# A nanobody against the UPF0234 protein IMW88_02080

The starting design was a nanobody that sat on a largely helical face of the bacterial UPF0234 protein IMW88_02080.

Target sequence: MPSFDIVSRADLQLIDNAVNITRKEIANRFDFKDVPVELDLRKKEHLLVITTESEMKLNQIIDVLLSRTMRQGVDVKMYDLSKPVEPTGKLIRKTIPIRNGLSQEEAKKLVKYIKELGLKVQASVMDDMVRVSGKKIDDLQTVIQHCKKAPFDFALQFVNMKS

Starting nanobody, numbered sequentially along the chain: DVQLVESGGGSVQAGGSLRLSCAASGKTSNIQRVGWFRQAPGKEREGVAAGYVGVDLTYYADSVKGRFTVSLDNAENTVYLQMNSLKPEDTALYYCAATRFIGRDALKPEAYDYWGQGTQVTVSS

Here is the predicted structure of the unmutated complex.
């Protein structure tokens, strides 16, 4: 039976590329001369930790990071920017979780949305992803197109298409 | 292509509050960042605040941090600037601006593609 999976999981190699380009760009900016900057991508933990001297500098670093992430083809909603900035000695630190799977609530929203499309498909929550199956590949493609246009506040990727 | 219309300006006593609105229309789907700017007579236009579409990130000039709050309502294509504890030095013409491109300083006018006409804010002592 034709099927595909909906996930919210970044390609960490593409994120690593964006982080590396961000480090290089920031290091070459005159306004960052003598400014401490550390971007620490902890791939196994799905965390990006940024340390610098002020929120002004932090926000400039994040602006560059978002730009470079988009150029890698990664949806910037993969970054969770909601955590507050924390002091660390004379510096500040921002911990940025990178989305690694759909939450239970996000997966339920996705299933509900797909169900309301009225197509002959089945959508089910499978741990941290949603599996969609149906007899017609055209229906599966229609689900994908609607999900791409939906106003979710989380990023989606469509993978593992089976005929 | 994108049109921005500010509203909510006016006169207020020092210590008061105002809420500015910026309604966006046209081809807004590619907008990545919205900023608020102000220009007092005889001064350069300066960045006040910025908000990013689709992510929880905001940016404030030091002079307004803790007093001003930017927020975005994507459903209504509207951006707000809540201005609290207003001071006479906040008197200026306030502009909304938007851009499709980020990676440049959010408080610099050169980083923005689209501009509104401005709304006057006057704070008397």
């Amino acid at each position: 039976m034709p099927s595909f999976d909906i996930v919210s999981r970044a390609d960490l190699q593409l994120i690593d590329n964006a982080v590396n380009i961000t480090r290089k760009e920031i290091a070459n900016r005159f306004d960052f001369k003598d400014v401490p900057v550390e971007l620490d991508l902890r791939k196994k933990e799905h965390l990006l930790v940024i340390t610098t001297e002020s929120e002004m500098k932090l926000n400039q670093i994040i602006d560059v990071l978002l730009s470079r992430t988009m150029r890698q083809g990664v949806d910037v909603k993969m970054y969770d920017l909601s955590k507050p900035v924390e002091p660390t000695g004379k510096l500040i630190r921002k911990t940025i979780p990178i989305r690694n799977g759909l939450s239970q609530e996000e997966a339920k929203k996705l299933v509900k949305y797909i169900k309301e499309l009225g197509l002959k498909v089945q959508a089910s929550v499978m741990d941290d992803m949603v599996r969609v199956s149906g007899k017609k590949i055209d229906d599966l493609q229609t689900v994908i197109q609607h999900c791409k246009k939906a106003p979710f506040d989380f990023a989606l990727q469509f993978v593992n298409m089976k005929s | 292509d994108v049109q921005l219309v500010e509203s909510g300006g006016g006169s207020v006593q020092a210590g008061g509050s105002l809420r500015l609105s910026c309604a966006a229309s046209g081809k807004t789907s590619n907008i990545q960042r919205v900023g608020w700017f102000r220009q007092a007579p005889g001064k350069e236009r300066e960045g006040v605040a910025a908000g990013y579409v689709g992510v929880d990130l905001t940016y404030y000039a030091d002079s307004v941090k803790g007093r001003f709050t930017v927020s975005l309502d994507n459903a209504e294509n509207t951006v707000y600037l809540q201005m609290n504890s207003l001071k006479p030095e906040d008197t200026a013409l306030y502009y909304c601006a938007a851009t499709r491109f980020i990676g440049r300083d959010a408080l610099k006018p050169e980083a923005y593609d689209y501009w509104g006409q401005g709304t006057q804010v006057t704070v008397s002592s």

Target Asp63 lay at the centre, salt-bridged to nanobody Arg33 in CDR1 and hydrogen-bonded to Tyr52 in CDR2 and the Gly103 backbone in CDR3. Nanobody Ile102 rested against target Leu66, Ser67 and Met70, while Val55, Leu57 and Tyr59 in CDR2 covered target Val76, Ile62, Asn59 and Gln60. Framework Lys65 paired with target Glu55.

All structures and outcomes here were computed, and none was tested experimentally. Each variant was built on and compared with the incumbent, the best design up to that point. Every mutation was in the nanobody.

## CDR1 and the edges of the site

The first variant changed Gln32 to Asp in CDR1, and predicted affinity fell sharply. The glutamine had only grazed target Met70, yet with aspartate the nanobody could not be placed reliably. A charge beside methionine may be costly to desolvate, though so faint a contact hardly explains the size of the drop.

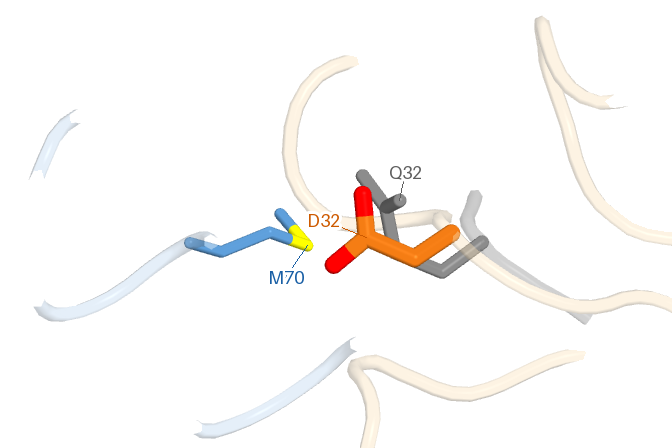
Gln32 to Asp beside target Met70, with the old side chain gray, the new one orange and the target's residues blue. The close-ups each come from a single predicted structure, whose polar contacts are dashed; the description keeps to bonds found in a majority of the models.

Leu57 to Thr in CDR2, together with Asp105 to Glu in CDR3, brought a large fall in predicted affinity. The leucine had lain against target Ile62, the aspartate had just reached target Gln60, and the variant had no dependable pose. Threonine offers less hydrophobic surface and glutamate extends the charge farther, but their effects could not be separated.

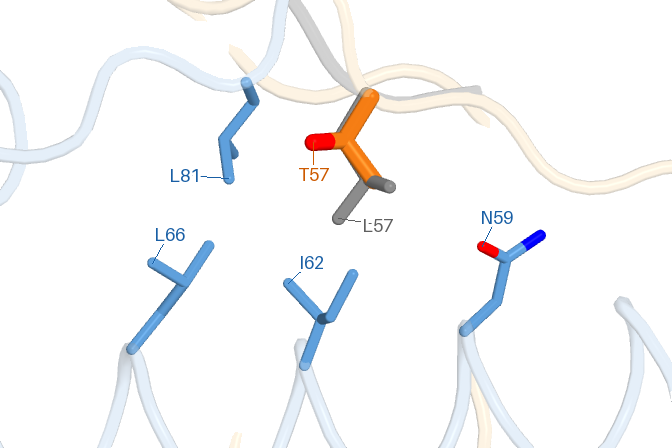
Leu57 to Thr in superimposed models, with target Asn59, Ile62, Leu66 and Leu81.

With Gly54 to Tyr in CDR2 and Leu107 to Phe in CDR3, predicted affinity rose, and this became the incumbent. Tyr54 brushed target Val76 and Lys77, where glycine had skimmed only Lys77, and neither residue at 107 held a lasting contact. Around them, nanobody Leu57 moved from target Ile62 to Leu81, Tyr52 gained target Leu66, and Asp105 settled against target Gln60, while the Thr58 backbone released target Asn59. The gain may have come from this repacking, with neither mutation tested alone.

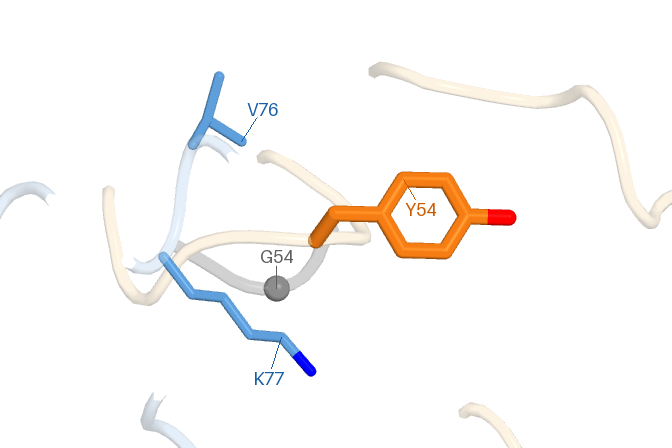
Gly54 to Tyr near target Val76 and Lys77.

## The polar contacts around target Gln60 and Asp63

Predicted affinity fell steeply when Gln32 to Asp was combined with Asp105 to Asn. In the incumbent, Gln32 leaned on target Met70 and Asp105 hydrogen-bonded to target Gln60. The variant found no convincing position, a result Asp32 had already produced by itself, so it said little about Asn105.

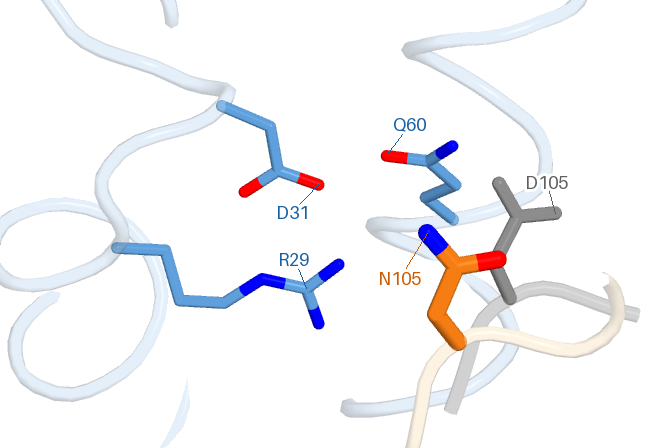
Asp105 to Asn with target Arg29, Asp31 and Gln60.

Pairing Tyr52 to His with Asp105 to Asn also made predicted affinity fall a long way. Tyr52 had hydrogen-bonded to target Asp63 and pressed against Leu66, while Asp105 had held target Gln60. The nanobody now docked differently, with His52 merely brushing target Ala27 and Asn105 target Lys33.

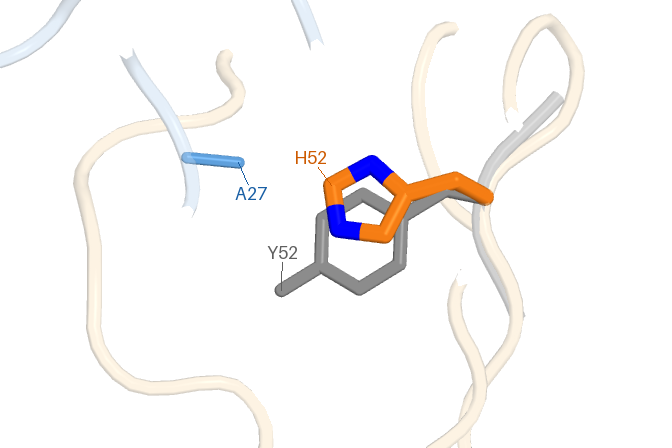
Tyr52 to His in superimposed models, with target Ala27.

Asp105 to Asn with its neighbour Ala106 to Trp gave a clear, though smaller, fall in predicted affinity. The pose again changed, and Asn105 bonded to target Asp34 in place of Gln60. Ala106 had been at the fringe of target Asp63, whereas the tryptophan found no regular partner.

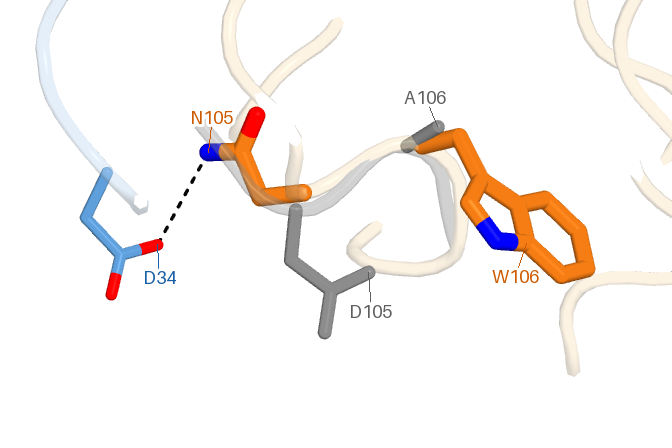
Asp105 to Asn and Ala106 to Trp in superimposed models, with target Asp34.

Asp105 to Asn was then made alone, and predicted affinity fell heavily. The bond to target Gln60 gave way to a main-chain hydrogen bond with target Lys33 in a different pose. Since asparagine is nearly the same shape as aspartate, the carboxylate itself probably helped hold CDR3 in place.

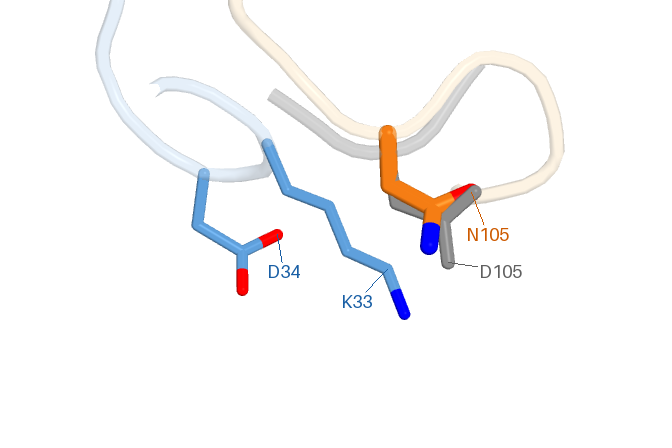
Asp105 to Asn in superimposed models, with target Lys33 and Asp34.

## CDR2 along the helical face

Tyr59 to Leu in CDR2 came with Ala106 to Trp, and predicted affinity rose, so both were carried forward. Leucine lay against target Asn59 as tyrosine had, and Trp106 gave up alanine's light touch on target Asp63 without a steady replacement. Nanobody Gly103 lost a backbone bond to target Arg29, but Asp105 gained a salt bridge to that arginine, at the price of approaching the negative target Asp31. The new ion pair was a plausible source of the gain, although it could not be assigned to either mutation.

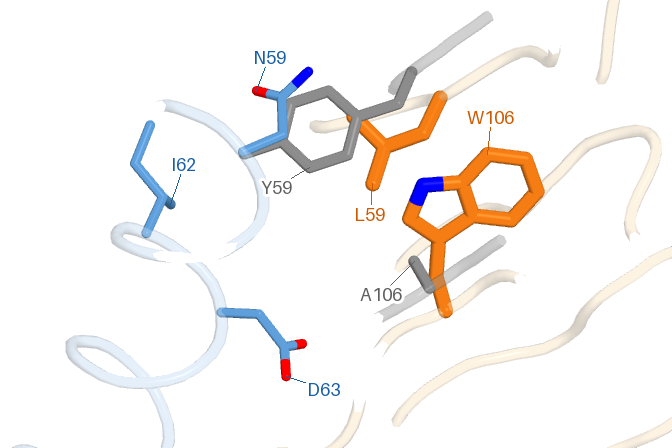
Tyr59 to Leu and Ala106 to Trp with target Asn59, Ile62 and Asp63.

Trimming Tyr54 to Ala made predicted affinity rise again and gave a new incumbent. Alanine skimmed target Val76 and Lys77 just as tyrosine had, so the contacts did not explain the improvement. The aromatic ring was evidently dispensable at this edge.

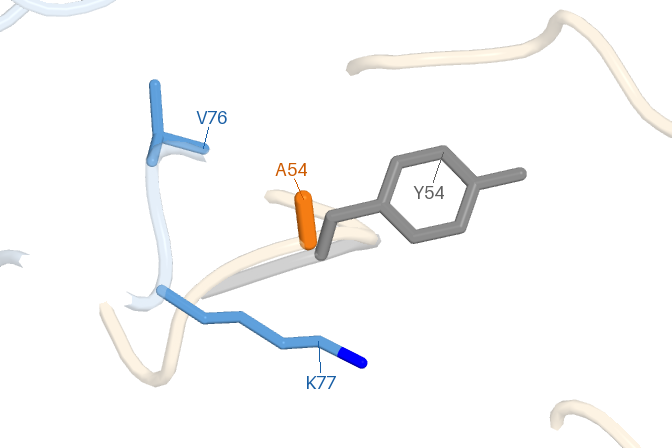
Tyr54 to Ala near target Val76 and Lys77.

## Target Asp63 and the loops around it

Arg104 to Lys in CDR3 left predicted affinity essentially unchanged, and the incumbent stayed. Both residues hydrogen-bonded to target Asp63 through the backbone, which probably explains why one long, positive side chain could stand in for another.

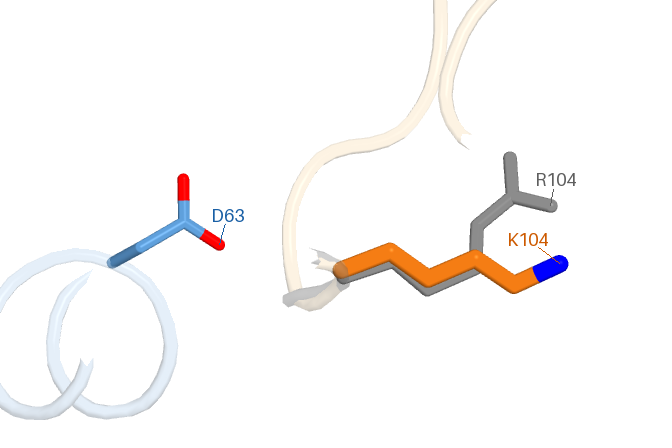
Arg104 to Lys beside target Asp63.

When Tyr52 to His accompanied Arg104 to Lys, predicted affinity fell drastically. Both original residues had bonded to target Asp63, and the variant could not be docked with confidence. As Lys104 alone was tolerated, histidine was the likelier cause, perhaps being too short to reach Asp63 while covering target Leu66.

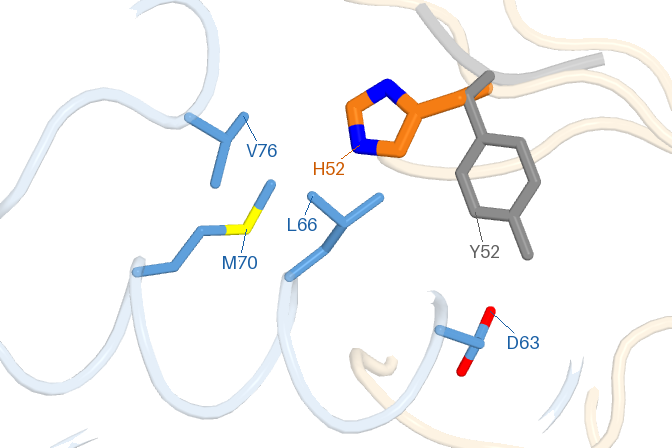
Tyr52 to His in superimposed models, with target Asp63, Leu66, Met70 and Val76.

A large fall in predicted affinity followed Phe101 to Lys with Asp105 to Asn, both in CDR3. Neither residue at 101 consistently met the target, but Asn105 lost the salt bridge to target Arg29 and the bond to Gln60, remaining only at the edge of Arg29. Nanobody Val55 gained target Lys77, while the backbone bonds from Ile102, Gly103 and Arg104 to target Ser67 and Asp63 disappeared. The loop seemed to have loosened as a whole.

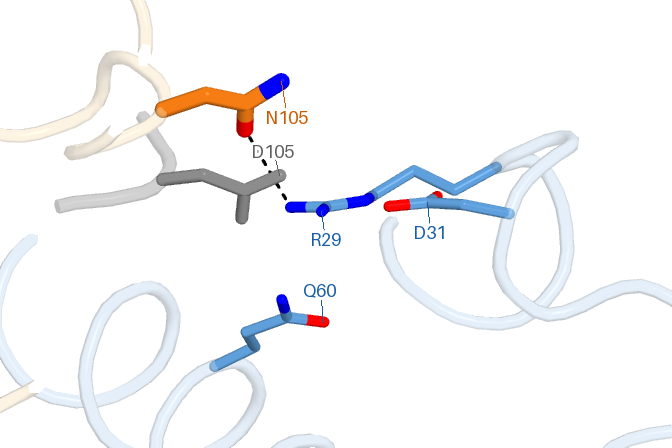
Asp105 to Asn with target Arg29, Asp31 and Gln60.

Tyr52 to His and Asp105 to Asn were tried on this incumbent too, and predicted affinity fell severely. His52 kept target Leu66 but lost Asp63, Asn105 held nothing steadily, and the Arg104 backbone also let go of target Asp63. Nanobody Leu57 and Thr58 picked up contacts around target Asn59 and Ile62, apparently too little to offset the lost polar bonds.

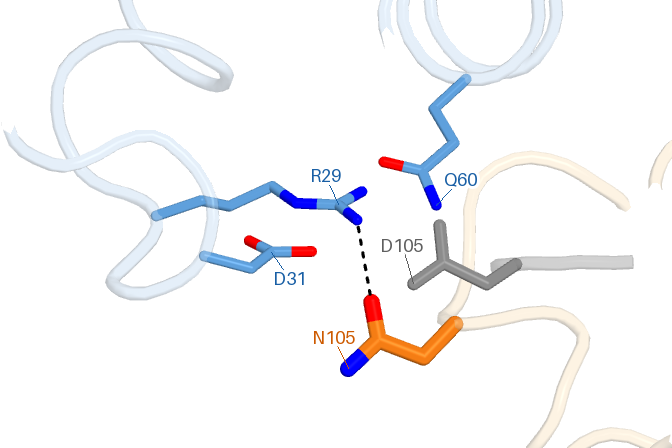
Asp105 to Asn shown against target Arg29, Asp31 and Gln60.

Arg33 to Asn in CDR1 with Leu59 to Gln in CDR2 sent predicted affinity far down, and no trustworthy pose emerged. A short, neutral asparagine cannot reproduce arginine's salt bridge to target Asp63, and glutamine put a polar group where leucine had met target Asn59. The lost bridge was a natural suspect, but neither mutation was isolated.

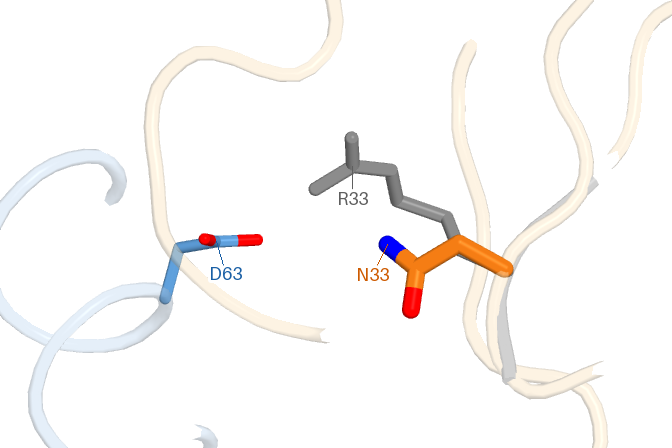
Arg33 to Asn in superimposed models, with target Asp63.

## CDR3 and CDR1, from target Arg29 to Met70

For Phe101 to Lys with Arg104 to Lys, the fall in predicted affinity was large. Position 101 still had no stable target partner, yet the pose shifted. Nanobody residues 103 and 104 lost target Asp63 and Ile102 left target Leu66, while Val55 and Leu57 gained contacts with target Lys77, Asn59 and Ile62. Given that Lys104 alone had been harmless, Phe101 may have supported the shape of CDR3 from within.

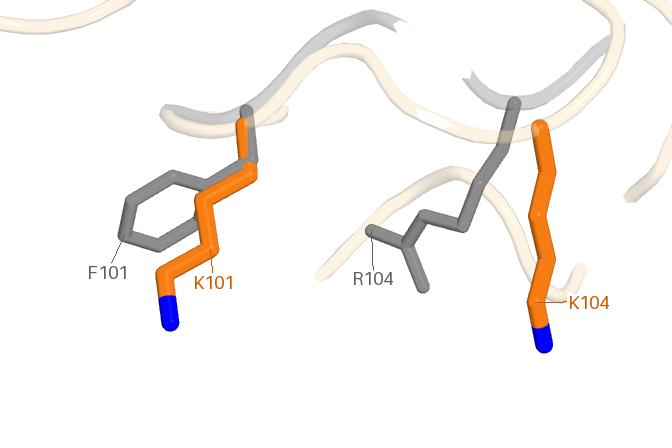
Arg104 to Lys and Phe101 to Lys in superimposed models, with no target residue near enough to draw.

On its own, Asp105 to Asn caused predicted affinity to fall sharply in this background as well. The aspartate had engaged target Arg29 and Gln60, and without it the nanobody's placement became uncertain. Removing the charge should have eased repulsion from target Asp31, so the carboxylate's favourable contacts presumably mattered more.

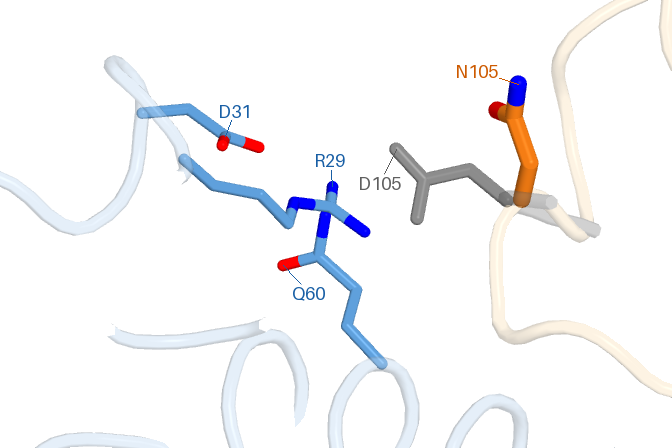
Asp105 to Asn in superimposed models, with target Arg29, Asp31 and Gln60.

Combining Gln32 to Asp with Arg104 to Lys produced another steep fall in predicted affinity. Asp32 still lay against target Met70, but Lys104 lost the backbone bond to target Asp63, and nanobody Phe107 came off target Met56. The single mutations pointed to Asp32, whose charge probably suited the methionine poorly even when contact was preserved.

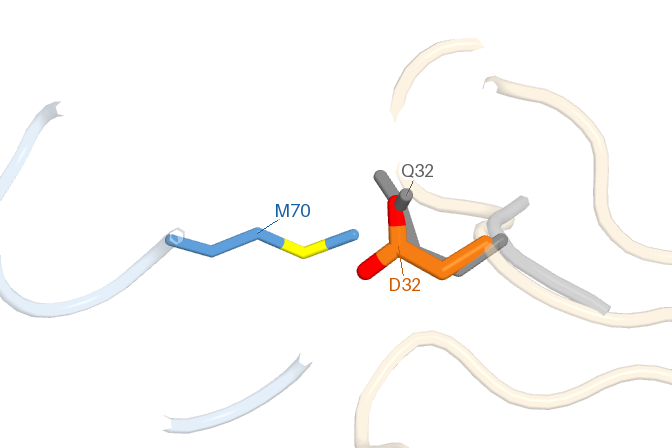
Gln32 to Asp beside target Met70.

With Gln32 to Asp and Asp105 to Asn on this incumbent, predicted affinity fell greatly. Packing between position 32 and target Met70 dwindled to a graze, and Asn105 exchanged the salt bridge and the target Gln60 contact for hydrogen bonds to target Arg29 and Asp31. Those bonds did not rescue two mutations that had each been costly alone.

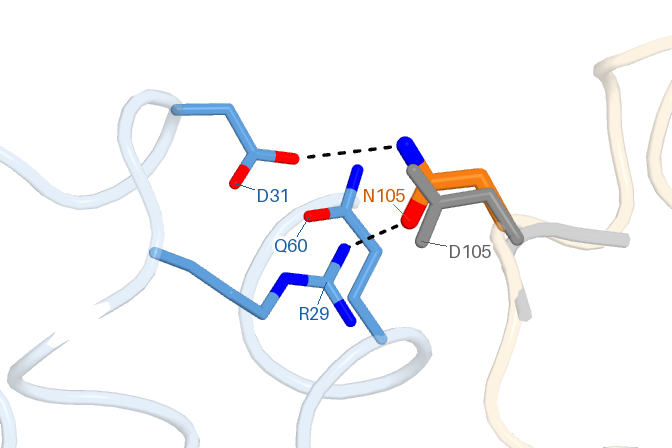
Asp105 to Asn alongside target Arg29, Asp31 and Gln60.

## What the target asks of a binder

The best design was the incumbent established by Tyr54 to Ala. Relative to the start it carried Gly54 to Ala, Tyr59 to Leu, Ala106 to Trp and Leu107 to Phe, with a confidently modelled interface and much higher predicted affinity.

Final nanobody: DVQLVESGGGSVQAGGSLRLSCAASGKTSNIQRVGWFRQAPGKEREGVAAGYVAVDLTLYADSVKGRFTVSLDNAENTVYLQMNSLKPEDTALYYCAATRFIGRDWFKPEAYDYWGQGTQVTVSS

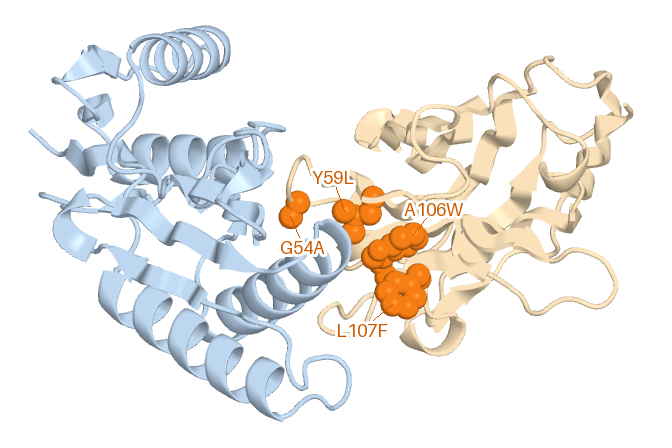
The whole final complex, with the target pale blue, the nanobody pale orange and the side chains that differ from the start as orange spheres.

The predictions favoured a binder that surrounded target Asp63 with a positive Arg33, the hydroxyl of Tyr52 and the backbone of residues 103 and 104, where arginine or lysine served. They also favoured aspartate at 105, facing target Arg29 and Gln60, and a neutral glutamine at 32 against target Met70.

Nonpolar side chains carried much of the rest: nanobody Ile102 on target Leu66, Ser67 and Met70, Val55 and Leu57 on the Val76 and Leu81 patch, Leu59 on target Asn59, and Phe107 on target Met56 and Gln60. Framework Lys65 kept its salt bridge to target Glu55, and alanine was preferred to tyrosine at 54.

The predictions argued most directly against Asp32 and Asn105 in the nanobody. His52 and Lys101 also looked worth avoiding, although they were tested only in pairs, and the evidence against Asn33, Thr57, Gln59 and Glu105 rested on one double mutant apiece.